Minibinder variants against a bacterial cupin type-2 domain protein

The target was a cupin type-2 domain-containing protein from bacteria.

Target sequence: MGRTGVAEDRHHSFAAASLEEVTAHGGARPILTRRVVGRTDSLNFIDLTVVPSGSDIGVHTHADDNEEIYVVVSGNATMRVDGRTIAVSPGDVVVNRPGGTHGLWNTGDEEVRLVVIEVPRGRAGRTVP

Starting binder sequence: SRRRAVERLFARLRRAKTPQELPRIFQDFIRRYNRERGAMALEELAELIENYRRLREELFGGQ

All structures and binding effects reported here were computed, and none were measured.

For binding to the target, P23A was predicted to be beneficial. In the binder's second helix, P23 had rested against target loop residues G108 and D109. Alanine kept only the G108 contact, while binder Q20 came to lie against D109. A small side chain that suits a helix may have let this stretch settle more closely on the loop. The variant became the running best.

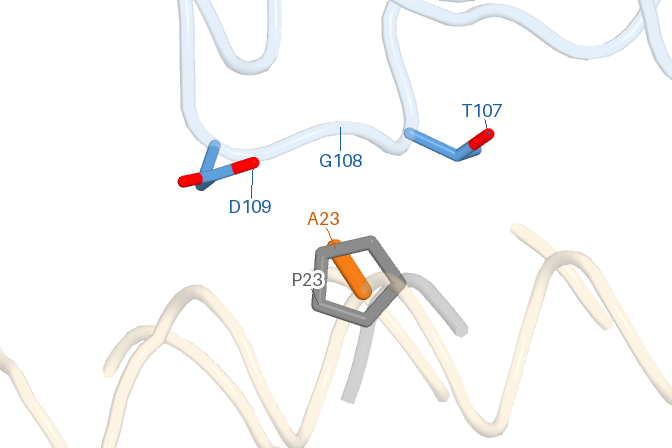
P23A beside target T107, G108 and D109, with the old side chain in gray, the new one in orange and target residues in blue. In every panel, a dashed line is a polar contact in that particular model; only those that persist from model to model count as bonds in the text.

The Q27N variant was assessed next, and its predicted binding was weaker than that of the running best. Q27, also in the second helix, had lain against target N76 and A87 and hydrogen bonded to S89 and the backbone of V88. Asparagine bonded to target T107 instead, and binder I30 lost touch with target T85 and I86. With one methylene fewer, the amide probably could not reach its former partners. The edit was dropped.

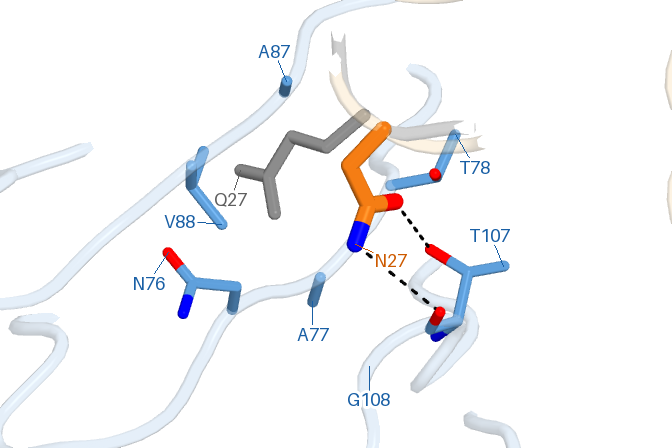
Q27N among target N76, A87, V88 and T107.

The binder with A23Q, L42A and R53Q was expected to bind far less avidly than the running best. No reliable binding arrangement emerged, so only the old contacts offered clues. A23 had sat against target G108, while in the fourth helix L42 had covered target V59 and R53 had formed a salt bridge with target D56. Crowding at position 23 or lost hydrophobic bulk at 42 could have contributed, but the effects could not be separated. None of the edits was kept.

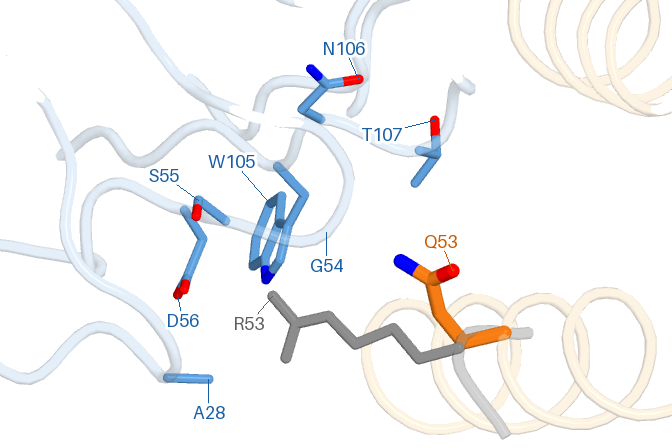
R53Q near target G54, D56 and W105.

For the variant with F26T, I49Y and R56Y, the computed verdict was strongly detrimental. Binder F26 had leaned on target T107, I49 had met target W105, and R56 had grazed target S53, G108 and D109. The model could not place the new binder with confidence. Removing one aromatic ring and adding two elsewhere may have spoiled the fit of the second and fourth helices, though no single edit could be blamed. The running best stood.

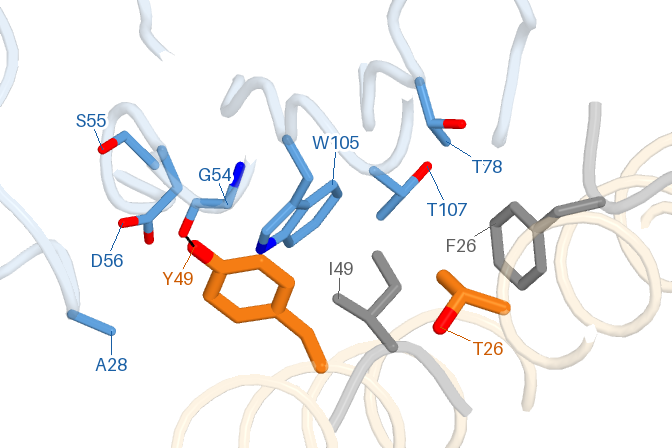
I49Y and F26T near target T78, W105 and T107.

Together, Q20R and R53L were predicted to help binding. R20 preserved the glutamine's contact with target D109 and added salt bridges to D109 and E110, a natural match for that acidic loop. L53 gave up the salt bridge to target D56 and settled against G54. Binder L42 also gained contact with target R80, and I49 with target T78. Either the charge pairing or the new packing could have explained the gain, and both edits were carried forward.

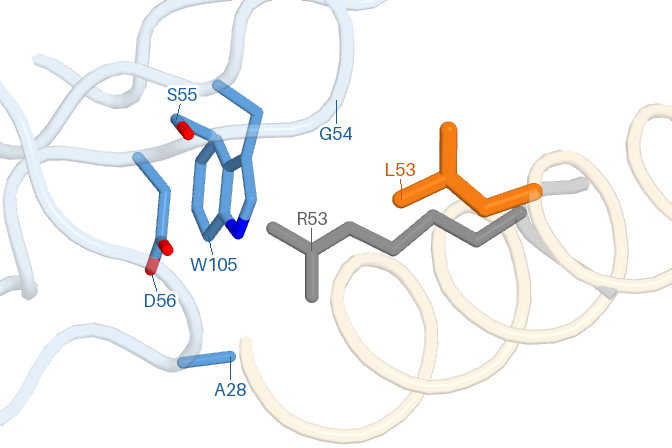
R53L beside target G54, D56 and W105.

With N34G, A41P and A46E, modelled binding was much weaker than that of the running best. N34, in the third helix, had hydrogen bonded to the backbone of target T85, and A41, in the following loop, had brushed target R80. The binder now docked differently, with neither G34 nor P41 in steady contact. In the fourth helix, E46 bonded to the T85 backbone, where alanine had made no lasting contact. Flexible glycine and rigid proline may have reshaped this end of the binder. The set was discarded.

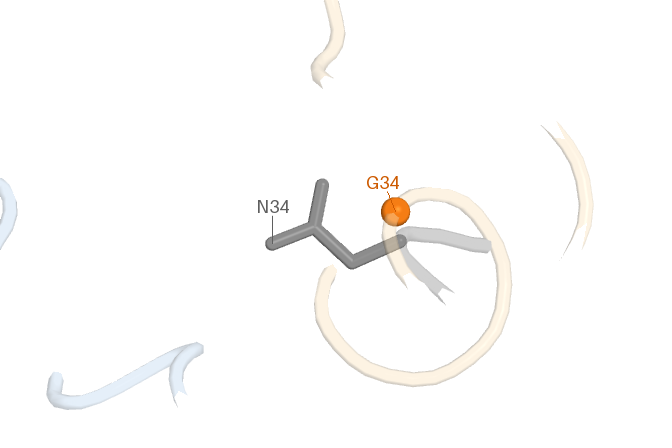
N34G, with the earlier binder overlaid on the variant's pose and no target residue near enough to draw.

The binder carrying P19Q, L53A and R56K was expected to bind less avidly than the running best. Previously, P19 had skimmed target D109, L53 had lain on G54, and R56 had hydrogen bonded to S53 and the G108 backbone. The binder shifted, leaving Q19 faintly touching target H25 and G26, A53 against V59 and R80, and K56 bonded to the backbones of H25 and V59. Trimming two side chains on the fourth helix may have loosened its hold on the original site. These edits were not retained.

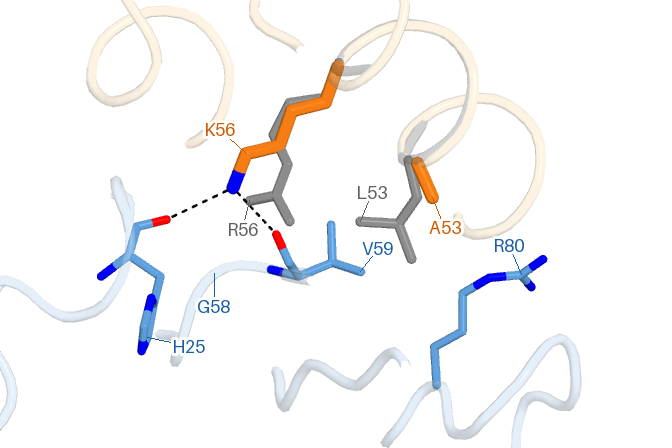
R56K and L53A near target H25, V59 and R80, with the earlier binder overlaid on the variant's pose.

The predicted verdict on R2Q, K17R and R37F was that they were inconsequential. These positions, in the first helix, the loop after it and the third helix, had no steady target contact before or after. Binder L42 exchanged target R80 for W105, and N34 stopped packing against target T85, with little net effect. The running best was unchanged.

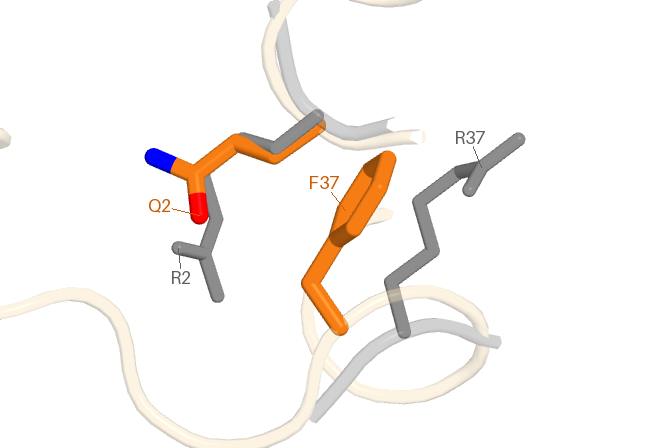
R2Q and R37F, with no target residue near enough to draw.

For binding to the target, the combination of T18S, R37F and A46E was computed to be beneficial. Loop residue 18 and residue 37 remained without steady contacts, and E46 only just reached target W105. The shifts at binder L42 and N34 matched those in the preceding neutral variant, which also contained R37F, so the contacts did not explain the gain. All three edits entered the running best.

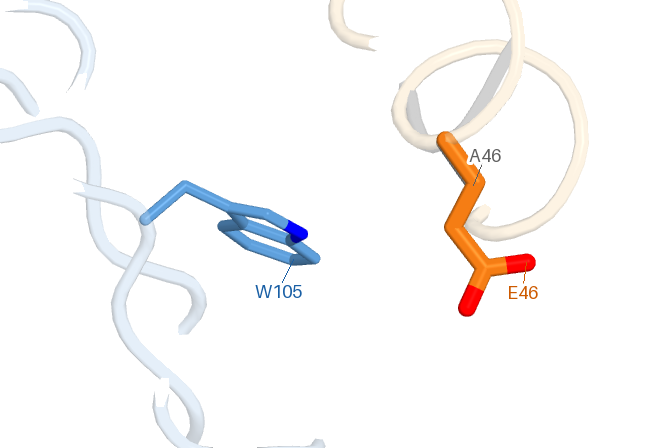
A46E beside target W105.

The A41P variant was assessed on its own, and its predicted binding was far weaker than that of the running best. Alanine had only grazed target R80. Proline made no steady contact, and the binder took up a different pose. The loss of so slight a contact seemed an unlikely cause. More plausibly, proline constrained the loop in a way that this particular sequence did not accommodate. The variant was set aside.

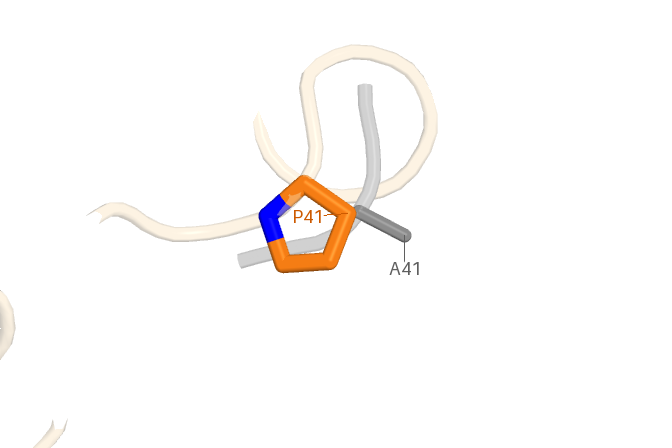
A41P, with the earlier binder overlaid on the variant's pose and no target residue near enough to draw.

The binder with N34G and E47R was expected to bind much less avidly than the running best. Glycine removed the hydrogen bond from N34 to the backbone of target T85, and the pose changed again. Position 47, in the fourth helix, had no steady target contact with either charge. Losing the T85 bond with nothing to replace it may have mattered, although the charge reversal could also have played a part. This variant was not taken further.

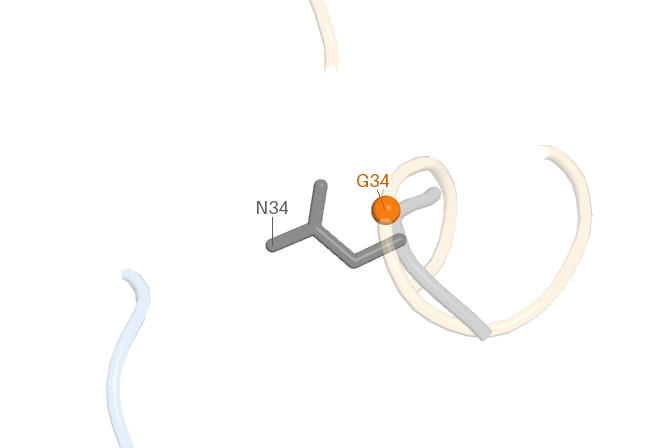
N34G, shown with the earlier binder superimposed on the variant's pose and without target residues, as none lay close enough.

For A5L, N34G and A41P together, the computed verdict was beneficial. L5, in the first helix, stayed clear of the target like the alanine before it. P41 brushed target R80, and G34 lost the asparagine's hydrogen bond and only lightly touched target T85. This time, however, binder F37 lay against T85 and formed backbone hydrogen bonds to both R80 and T85.

N34G and A41P had so far appeared only in variants predicted to be much worse, including one that held both but still had R37 and A5. Their effect therefore seemed to depend on the surrounding sequence. Glycine and proline may jointly have let F37 reach the target, but a role for L5 could not be excluded. The variant became the running best.

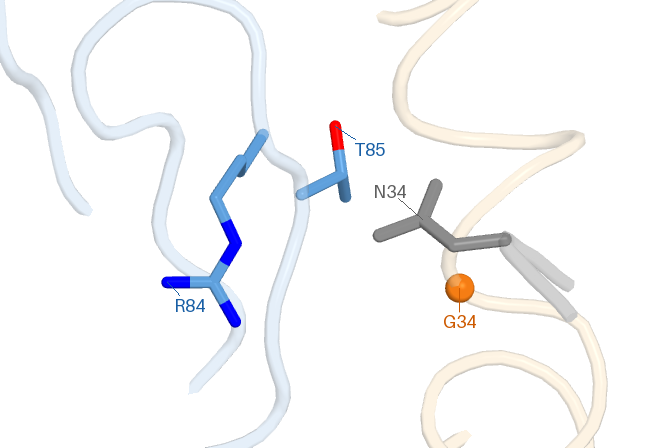
N34G beside target R84 and T85.

The set F26T, I49V and R56K was predicted to be very harmful to binding. T26 retained only a trace of the phenylalanine's contact with target T107, and V49 kept target W105 but lost T107. K56 made the same hydrogen bonds as arginine, to target S53 and the G108 backbone. Thinner packing around T107 was thus the likelier cause, consistent with the earlier poor prediction for a variant containing F26T. The edits were rejected.

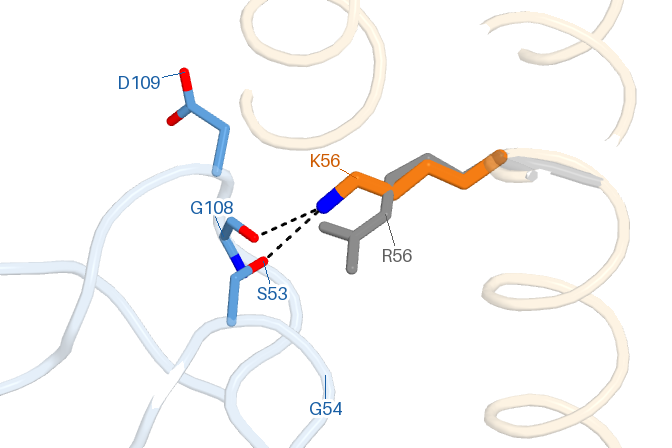
R56K among target S53, G54, G108 and D109.

In the Q27I variant, modelled binding was far weaker than that of the running best. Q27 had hydrogen bonded to target N76, S89 and the V88 backbone while resting on N76 and A87. Isoleucine's side chain could make none of those bonds, and it ended up against target G54 and W105 in a different pose. Together with Q27N, this suggested that the site needed both the polar tip and the reach of glutamine. Q27 stayed.

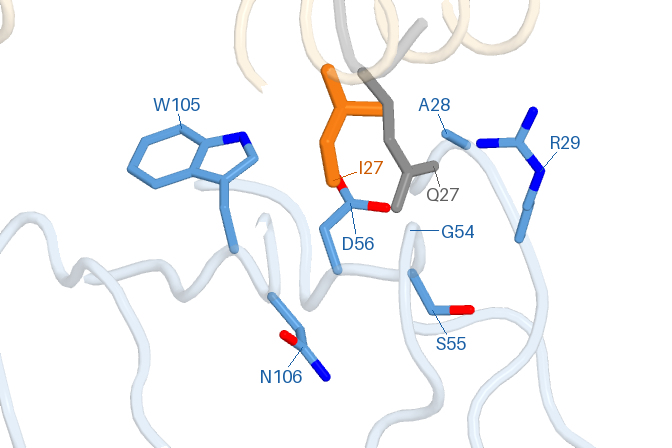
Q27I near target G54 and W105, with the earlier binder overlaid on the variant's pose.

The binder with R20Q, L22I and E50A was expected to bind less avidly than the running best. Q20 still touched target D109 but lost the salt bridge to E110, and A50, in the fourth helix, lost the one to target R29. Position 22 had no steady target contact either way. Hydrogen bonds from binder Q27 to target N76 and S89, and from the F37 backbone to target R80, also disappeared. Removing two charge pairs plausibly loosened the wider interface, and the edits were dropped.

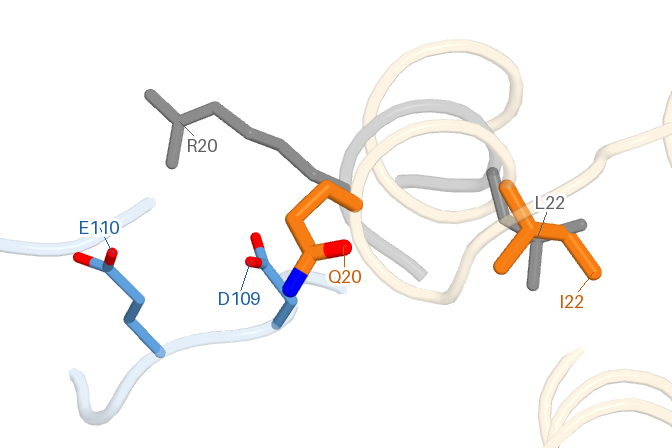
R20Q and L22I near target D109 and E110.

For F26Y, I30V and Y52H, the predicted verdict was strongly detrimental. Y26 still met target T107. V30, in the second helix, kept target I86 and A87 but no longer reached T78 or T85. H52, in the fourth helix, touched T107 without the tyrosine's hydrogen bond to its backbone. Binder R31 also lost target A87, and F37 lost its bond to target R80. The shorter side chains at 30 and 52 were plausible causes, though neither was tested alone. The running best was retained.

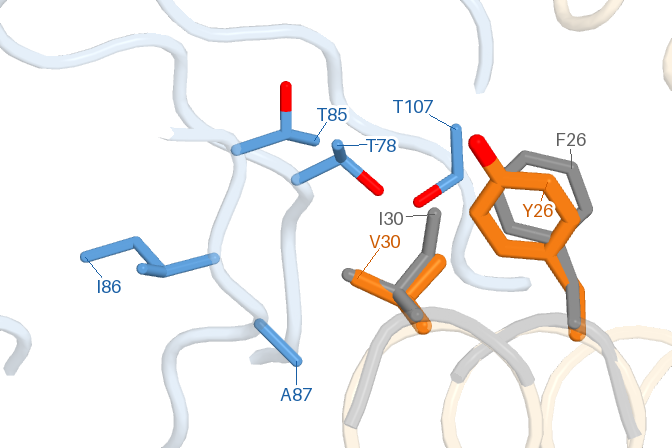
I30V and F26Y near target T78, T85, I86, A87 and T107.

The overall best design carried A5L, T18S, Q20R, P23A, N34G, R37F, A41P, A46E and R53L. It was predicted to bind far better than the starting binder, with a confidently modelled interface.

Final binder sequence: SRRRLVERLFARLRRAKSPRELARIFQDFIRRYGREFGAMPLEELEELIENYLRLREELFGGQ

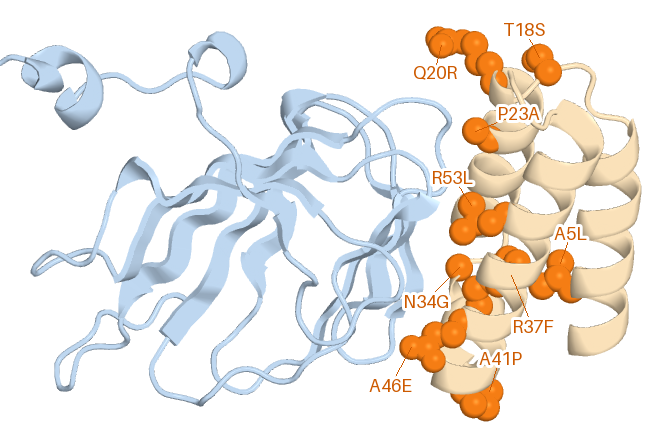
The whole final complex, with the target in pale blue, the binder in pale orange and side chains that differ from the start as orange spheres.

Overall, the predictions favored full-sized hydrophobic side chains over the target's strands and the adjoining T107. Binder I30 covered target T78 and T85 through A87, binder L42, L45 and I49 gathered on target W105, and binder F26, I49 and Y52 surrounded target T107. Leucine suited binder position 53 against target G54, and alanine suited position 23 against target G108.

Among polar contacts, the clearest preference was for glutamine at binder position 27, reaching target N76, V88 and S89. The best design also paired binder R20 with the target's acidic D109 and E110, and binder E50 with target R29. Binder Y52 and R56 bonded to the backbone of target T107 and G108, and the backbones of binder F37 and M40 held target R80.

The predictions argued against shortening Q27 or making it nonpolar and, from combined edits only, against shrinking the hydrophobic side chains or removing both salt bridges. Glycine at binder position 34 and proline at 41 were favored only together, in a sequence that also held L5 and F37, and could not be counted on as separate improvements.